Scientist: The surface this binder covers on PurS, a phosphoribosylformylglycinamidine synthase subunit from Actinomycetota, combines largely nonpolar loops with a helix exposing an arginine and a phenylalanine.

The target sequence is: MATMLFSVQVEVSLREGVADPQGATVERSLPHLGFDGVRGVRVGKSIRFEVEAADEGSARREVDDLCRRFLTNPVIEDSSITITTAEAIDAAAAAAAAGG

The starting design, a helical minibinder of 94 residues, is: SYIDDYLKAILKKLKEEASEILEDIIEDLEENEDLSPDQRLDYMGKINNLKQAIDYIDFAIEALENGESEKVNPKVIEDLGDYISDLQESFYGQ

The predicted pose of the binder on its target:
């Protein structure tokens, strides 16, 4: 096959030692709502998308580039990237739809 | 404390520098019709990074003013300074 469709999930979190204002706001509010035992609240992002590429290596290089340049802040954030092949069927289904 | 005052001064300077370059990058992105898609991607990432940095700096200054210095990591301040300095060199130094 010329290309494959890959599912991507990027989990973004603040670097260790970076204060989290949103997490602090949530944590500060919870005792007033009756949740006295909650601490250490940290808020992150889960970014999910698909990418077309010839193989997983090509997909990872493109996703790494996108994360470094746009999706994450390299100074205050860490990211974890998971890539799975969605299916070759998605490419075949797309071709059938286009042809039909 | 004396250390807290020093850190606040650094943070205020960093905020001024970040805000200035953020404004200039936004202006160039909006006005420069010759930017390539690749250059636009780079600008948009830098804008996002600078906005987040400014938010962190504001939070850090407030924490220091409230005597909560444990919420401020000097290593992060150093890394922000390095990032802003590198960005200034690349954007203005040509």
């Amino acid at each position: 096959m010329a290309t494959m469709l890959f599912s991507v999930q990027v989990e973004v979190s603040l670097r260790e030692g970076v204060a989290d204002p949103q997490g602090a706001t949530v944590e500060r509010s919870l005792p007033h709502l009756g949740f006295d035992g909650v601490r250490g609240v940290r808020v992150g992002k889960s970014i999910r998308f698909e990418v077309e590429a010839a193989d997983e290596g090509s997909a990872r290089r493109e996703v790494d580039d996108l994360c470094r340049r746009f999706l994450t802040n390299p100074v205050i954030e860490d990211s974890s990237i998971t890539i799975t092949t969605a299916e070759a069927i998605d490419a075949a289904a797309a071709a059938a739809a286009a042809g039909g | 404390s004396y250390i807290d005052d020093y850190l606040k001064a650094i943070l205020k300077k960093l905020k001024e520098e970040a805000s200035e370059i953020l404004e200039d990058i936004i202006e160039d992105l909006e006005e420069n019709e010759d930017l390539s898609p690749d250059q636009r991607l780079d600008y948009m990432g830098k804008i996002n990074n600078l906005k987040q940095a400014i938010d962190y700096i504001d939070f850090a200054i407030e924490a220091l003013e409230n005597g909560e210095s444990e919420k401020v990591n000097p290593k992060v301040i150093e890394d922000l300074g390095d990032y802003i300095s590198d960005l200034q060199e690349s954007f203005y130094g040509q």

How do they meet?

Colleague: The binder's second helix runs from target Arg69 and Phe70, past the target loop holding Asn73 to Ile76, to another holding Gly17 to Ala19. Its third helix also meets those loops. Every structure and outcome here is computed, and none is measured.

Scientist: What happens in the first trial, with D38S and K71L?

Colleague: The pair scores above the start and becomes the current lead. In the binder's second helix, Ser38 replaces the aspartate's salt bridge to target Arg69 with a hydrogen bond, keeping the backbone bond. Binder loop residue 71 only grazes target Ala19, before and after. A small polar group seems to suit position 38, but neither change is isolated.

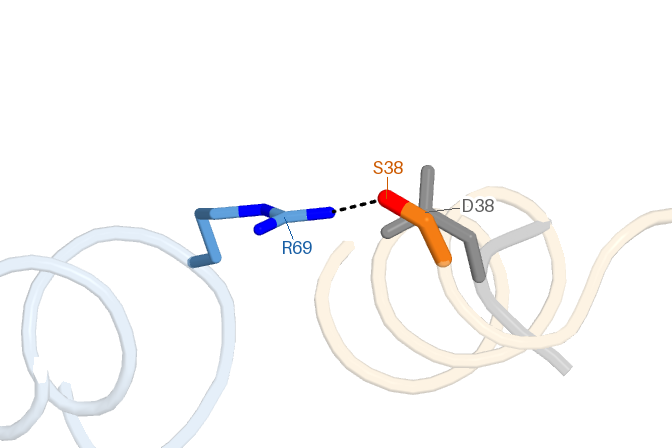
D38S beside target Arg69, with the old side chain gray, the new one orange and the target blue. Throughout, dashed lines are the polar contacts of just the one model drawn; only those that persist from model to model count as bonds in the text.

Scientist: And A53L?

Colleague: It is predicted to be advantageous and is carried forward. Binder Ala53, in the second helix, hardly reaches target Asn73, whereas leucine rests against target Asn73, Val75 and Ile76. Binder Tyr83 also gains contact with target Pro74. The longer nonpolar side chain probably fills space that alanine leaves empty.

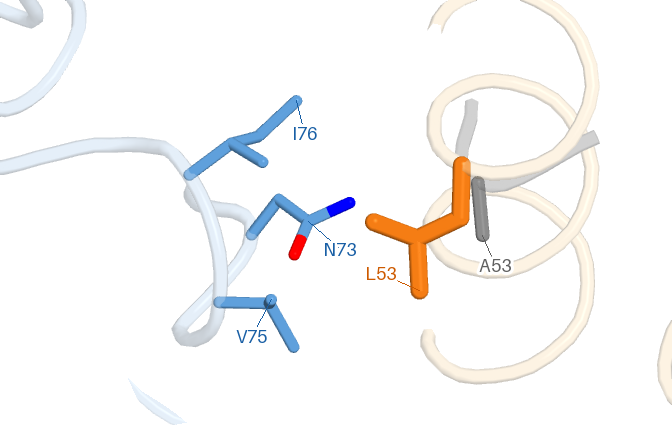
A53L with target Asn73, Val75 and Ile76.

Scientist: What about G45I with Y56F?

Colleague: That scores far below the current lead. Binder Ile45 presses against target Arg69 and Phe70, which glycine only skims, and binder Phe56 adds target Ile76 to its Val18 contact. However, binder Ser38 loses its hydrogen bonds to Arg69, and binder Leu41 leaves Phe70. Bulk at 45 may displace these neighbours, though the missing tyrosine hydroxyl could also matter.

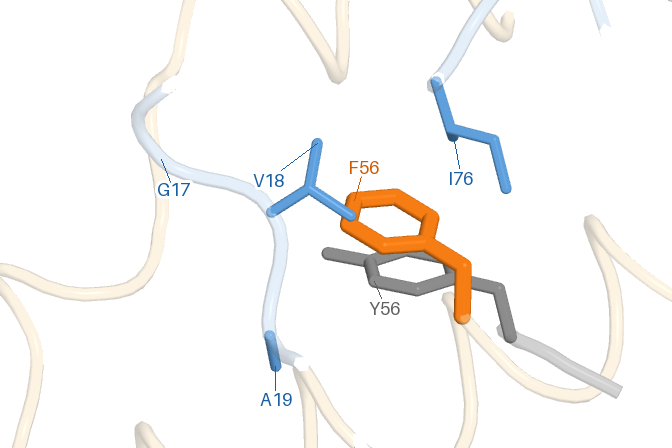
Y56F with target Gly17, Val18, Ala19 and Ile76.

Scientist: How do D42P and N49Q fare?

Colleague: Together they are predicted to be very damaging. Binder Gln49 gains hydrogen bonds to the backbone of target Arg68 and Thr72, but proline removes binder Asp42's salt bridge to target Arg69. Binder Ser38 and Gln52 also lose hydrogen bonds, to target Arg69 and Asn73 respectively. Proline lacks a backbone amide hydrogen and may distort the second helix.

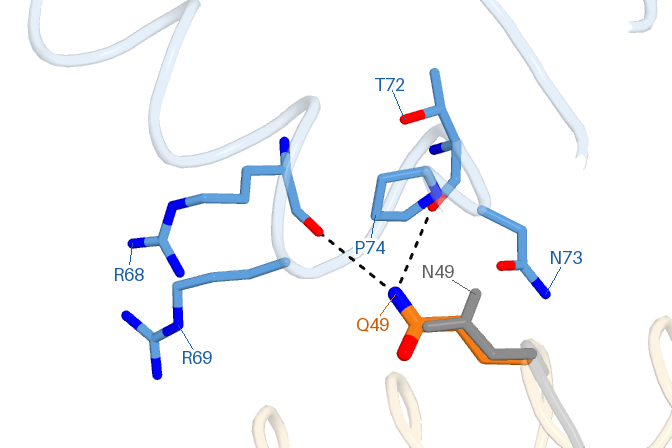
N49Q with target Arg68, Thr72 and Asn73 among the residues shown.

Scientist: And F59W with A60Q?

Colleague: This design scores above the current lead and replaces it. Binder Trp59 keeps phenylalanine's contacts with target Ala19 and Pro21 and adds Asp20. Nearby, binder Tyr56 now lies against Ala19 and hydrogen bonds to its backbone. Binder residue 60 has no lasting target contact in either form, so the broader ring is a plausible cause, but this trial cannot separate them.

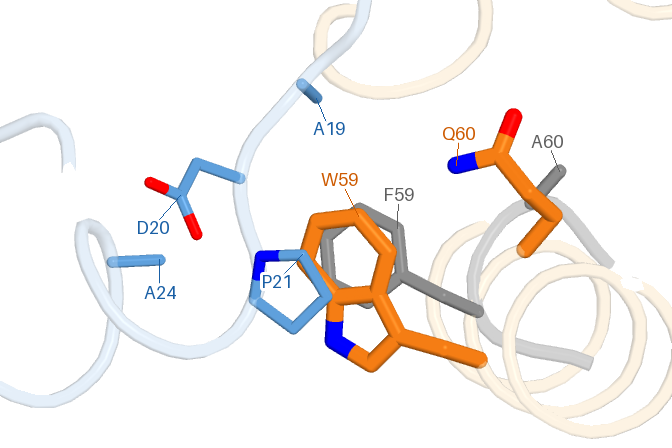
F59W and A60Q with target Ala19, Asp20, Pro21 and Ala24.

Scientist: What do N73G and L80E do?

Colleague: They are predicted to be damaging. The binder's own Asn73, in a loop, hydrogen bonds to the backbone of target Gly17, and glycine gives that up. In the binder's third helix, Glu80 retains little of leucine's contact with target Val75. A charge probably suits that nonpolar spot poorly, though either loss could contribute.

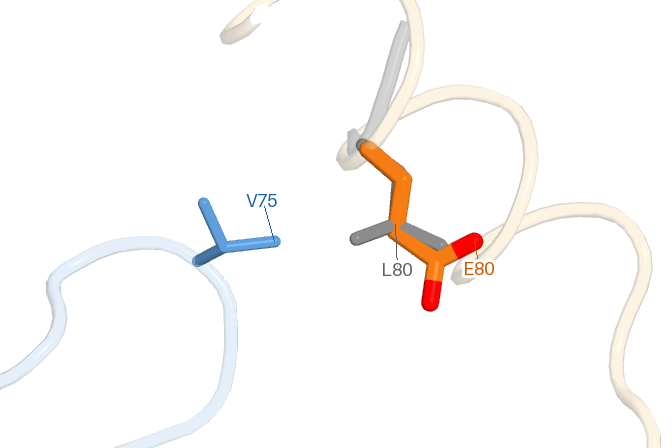
L80E beside target Val75.

Scientist: What about M44I alone?

Colleague: It scores about level with the current lead, which keeps methionine. Either side chain at this second-helix position leans on target Phe70, suggesting that nonpolar contact matters more here than exact shape.

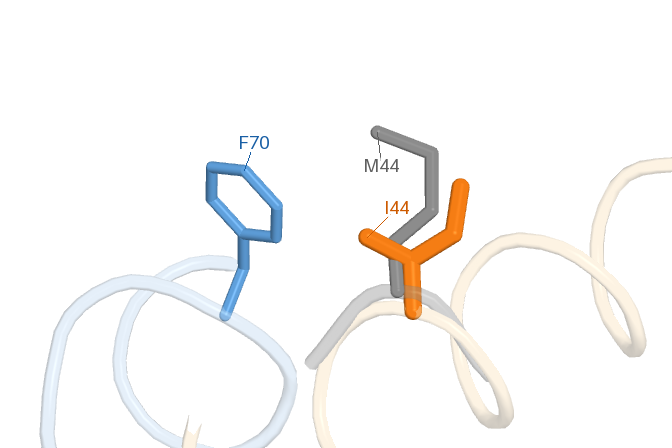
M44I beside target Phe70.

Scientist: What comes of L53A with W59F?

Colleague: The result scores far below the current lead. Binder Ala53 loses target Val75 and Ile76 and only brushes Asn73, while binder Phe59 keeps target Ala19 and Pro21 but loses Asp20. Since leucine at 53 helps on its own, reopening that space probably explains some of the drop.

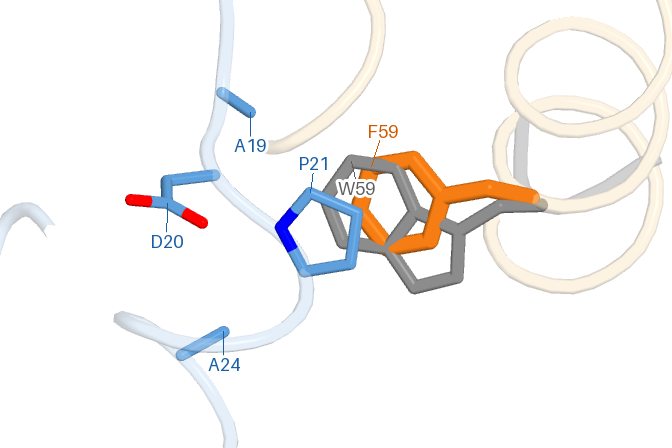
W59F with target Ala19, Asp20, Pro21 and Ala24.

Scientist: And L41S with Y83E?

Colleague: Those changes are predicted to be severely damaging. Binder Ser41 scarcely reaches target Arg69 and Phe70, where leucine sits snugly, and binder Ser38 loses its bonds to Arg69. In the third helix, binder Glu83 keeps target Val75 but loses Pro74. A hydrogen bond appears between binder Asn48 and the Phe70 backbone, apparently too little to offset the lost nonpolar contact.

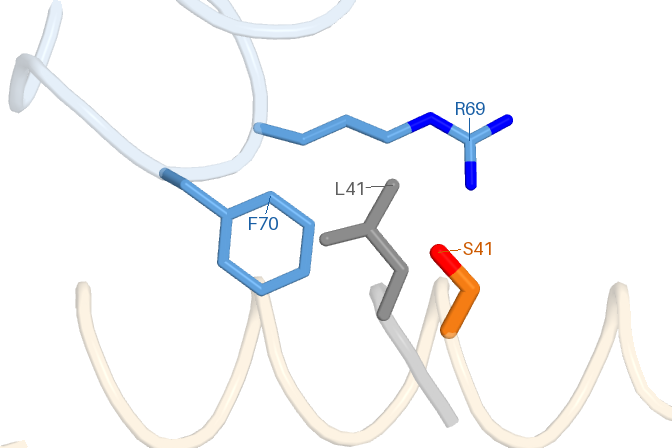
L41S with target Arg69 and Phe70.

Scientist: How does W59F do with L71A?

Colleague: It scores below the current lead. Binder Phe59 still covers target Ala19, Asp20 and Pro21, and adds Ala24. In the current lead, binder Leu71 rests on Ala19, but alanine hardly reaches it, and the salt bridge from binder Glu68 to target Arg28 disappears. A less well seated binder loop may be responsible.

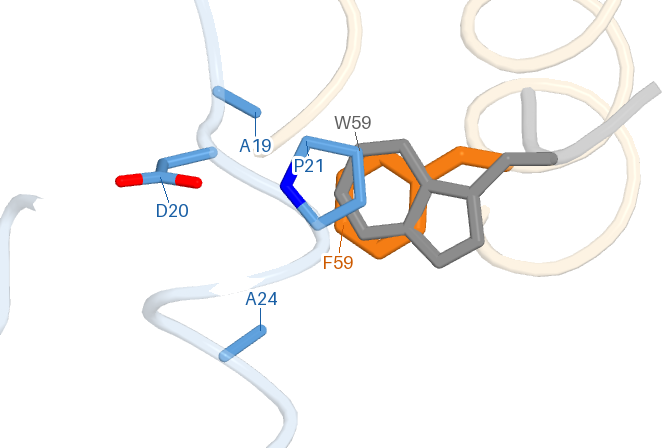
W59F near target Ala19, Asp20, Pro21 and Ala24.

Scientist: And W59F with L80I?

Colleague: That pair is predicted to be tolerated, with no real gain, so the current lead stays. Binder Phe59 loses target Asp20, binder Ile80 pulls back from target Val75, and binder Tyr83 loses target Pro74. These losses don't explain the level outcome, which suggests that tryptophan at 59 is not essential.

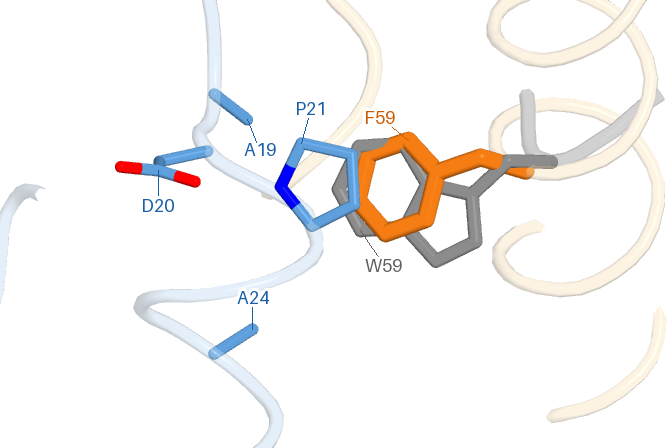
W59F alongside target Ala19, Asp20, Pro21 and Ala24.

Scientist: What does G93N do?

Colleague: It scores about the same as the current lead and is not kept. At this end of the binder's third helix, neither glycine nor asparagine engages the target consistently.

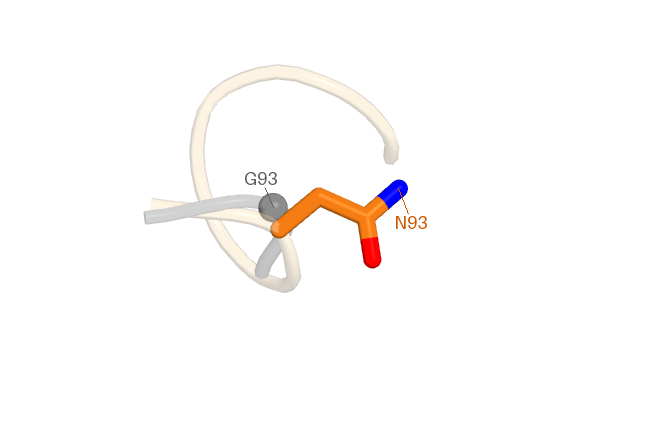
G93N, with no target residue close enough to draw.

Scientist: What about N49H with L80W?

Colleague: The combination scores far below the current lead. Binder His49 keeps target Asn73, adds Phe70, Thr72 and Pro74, and bonds to the Phe70 and Thr72 backbones. Binder Trp80 stays on target Val75. Yet binder Gln52 and Leu53 no longer nestle against target Asn73, and binder Tyr56 loses its close fit with target Ala19. The larger side chains may gain contacts at their neighbours' expense.

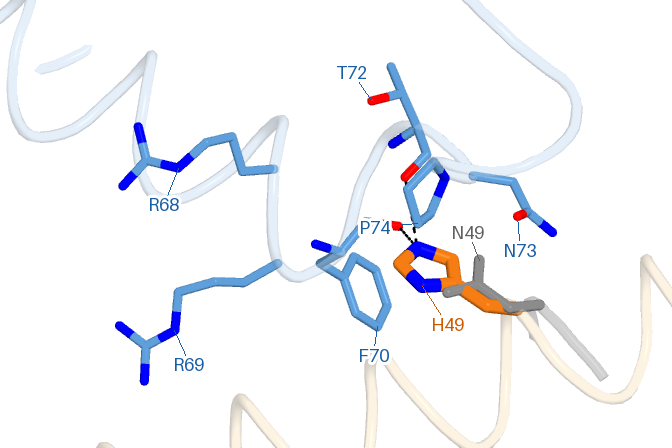
N49H with target Phe70, Thr72, Asn73 and Pro74 among the residues shown.

Scientist: And S38F with L80F?

Colleague: This pair is predicted to be damaging. Binder Phe38 lies against target Arg69 without serine's hydrogen bonds. Binder Phe80 reaches target Ile76 as well as Val75, but binder Leu53 loses target Asn73 and binder Tyr83 loses target Pro74. The added aromatic surface seems not to repay those losses.

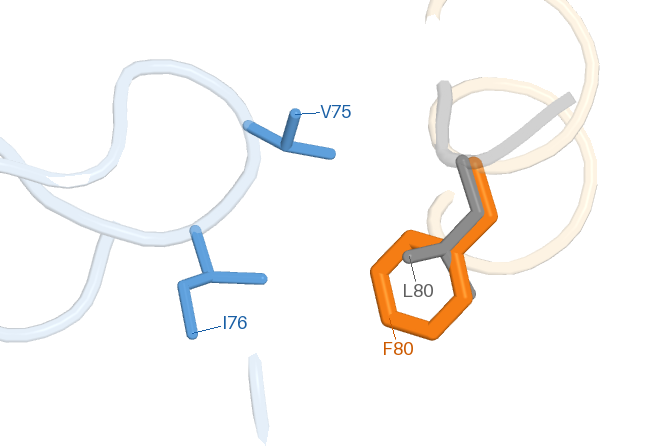
L80F with target Val75 and Ile76.

Scientist: How do G45Y and N73Q fare?

Colleague: They score far below the current lead. Binder Tyr45 contacts target Arg69 and Phe70 and bonds to the Arg68 and Thr72 backbones. Meanwhile, Arg69 loses its salt bridge with binder Asp42 and its backbone bond with binder Ser38, and Phe70 loses binder Met44. Binder Gln73 also drops the hydrogen bond to target Gly17. As with isoleucine, crowding at 45 is plausible but not isolated.

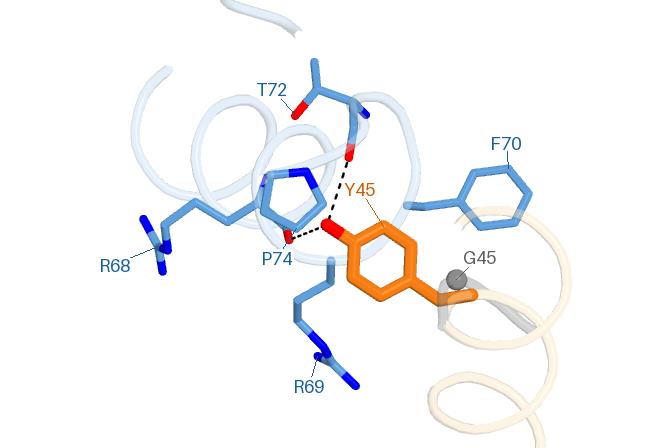
G45Y with target Arg68, Arg69, Phe70, Thr72 and Pro74.

Scientist: What happens with W59F and L80W?

Colleague: That design scores below the current lead. Binder Phe59 adds target Ala24, and binder Trp80 adds a hydrogen bond to the backbone of target Val75. However, binder Gln52 and Leu53 fit less closely against target Asn73, and binder Tyr56 loses its bond to target Ala19 while gaining Leu14 and Ile76. The bulky ring at 80 may shift the centre of the interface.

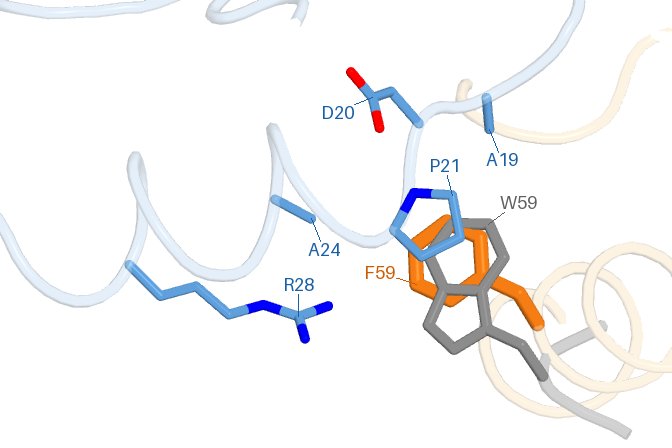
W59F with target Ala19, Asp20, Pro21, Ala24 and Arg28.

Scientist: Which design is best overall?

Colleague: The one carrying D38S, A53L, F59W, A60Q and K71L. It scores far above the start, and its interface is predicted with confidence.

Its sequence is: SYIDDYLKAILKKLKEEASEILEDIIEDLEENEDLSPSQRLDYMGKINNLKQLIDYIDWQIEALENGESELVNPKVIEDLGDYISDLQESFYGQ

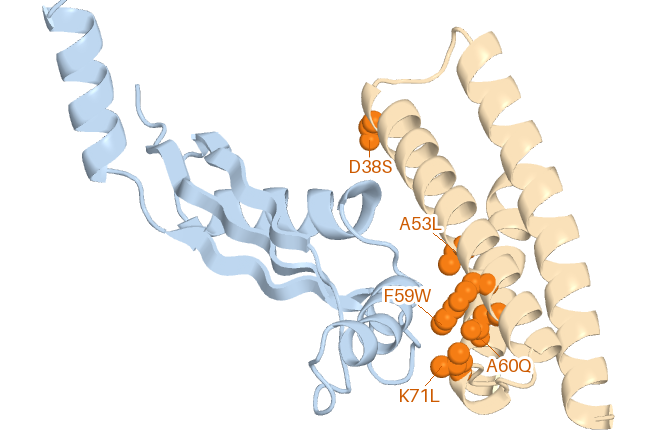
The whole final complex, with the target pale blue, the binder pale orange and side chains that differ from the start as orange spheres.

Scientist: So what does this target want from a binder?

Colleague: Around target Arg69 and Phe70, the predictions favor polar partners, binder Ser38 and Asp42, beside nonpolar Leu41 and methionine or isoleucine at 44. Over target Asn73 to Glu77, they favor hydrogen bonds from binder Asn49 and Gln52, with nonpolar cover from Leu53, Tyr83 and a leucine-sized residue at 80. Leu53 has the clearest support, being the only gain from a single change. Along target Gly17 to Pro21, they favor binder aromatics at 56 and 59, nonpolar Leu71 and Val76, and a hydrogen bond from binder Asn73.

Judging from paired changes, the predictions disfavor bulk at binder positions 38, 45, 49 and 80, proline at 42, serine at 41, and negative charge facing target Pro74 and Val75. They favor filling open space while leaving neighbouring contacts intact.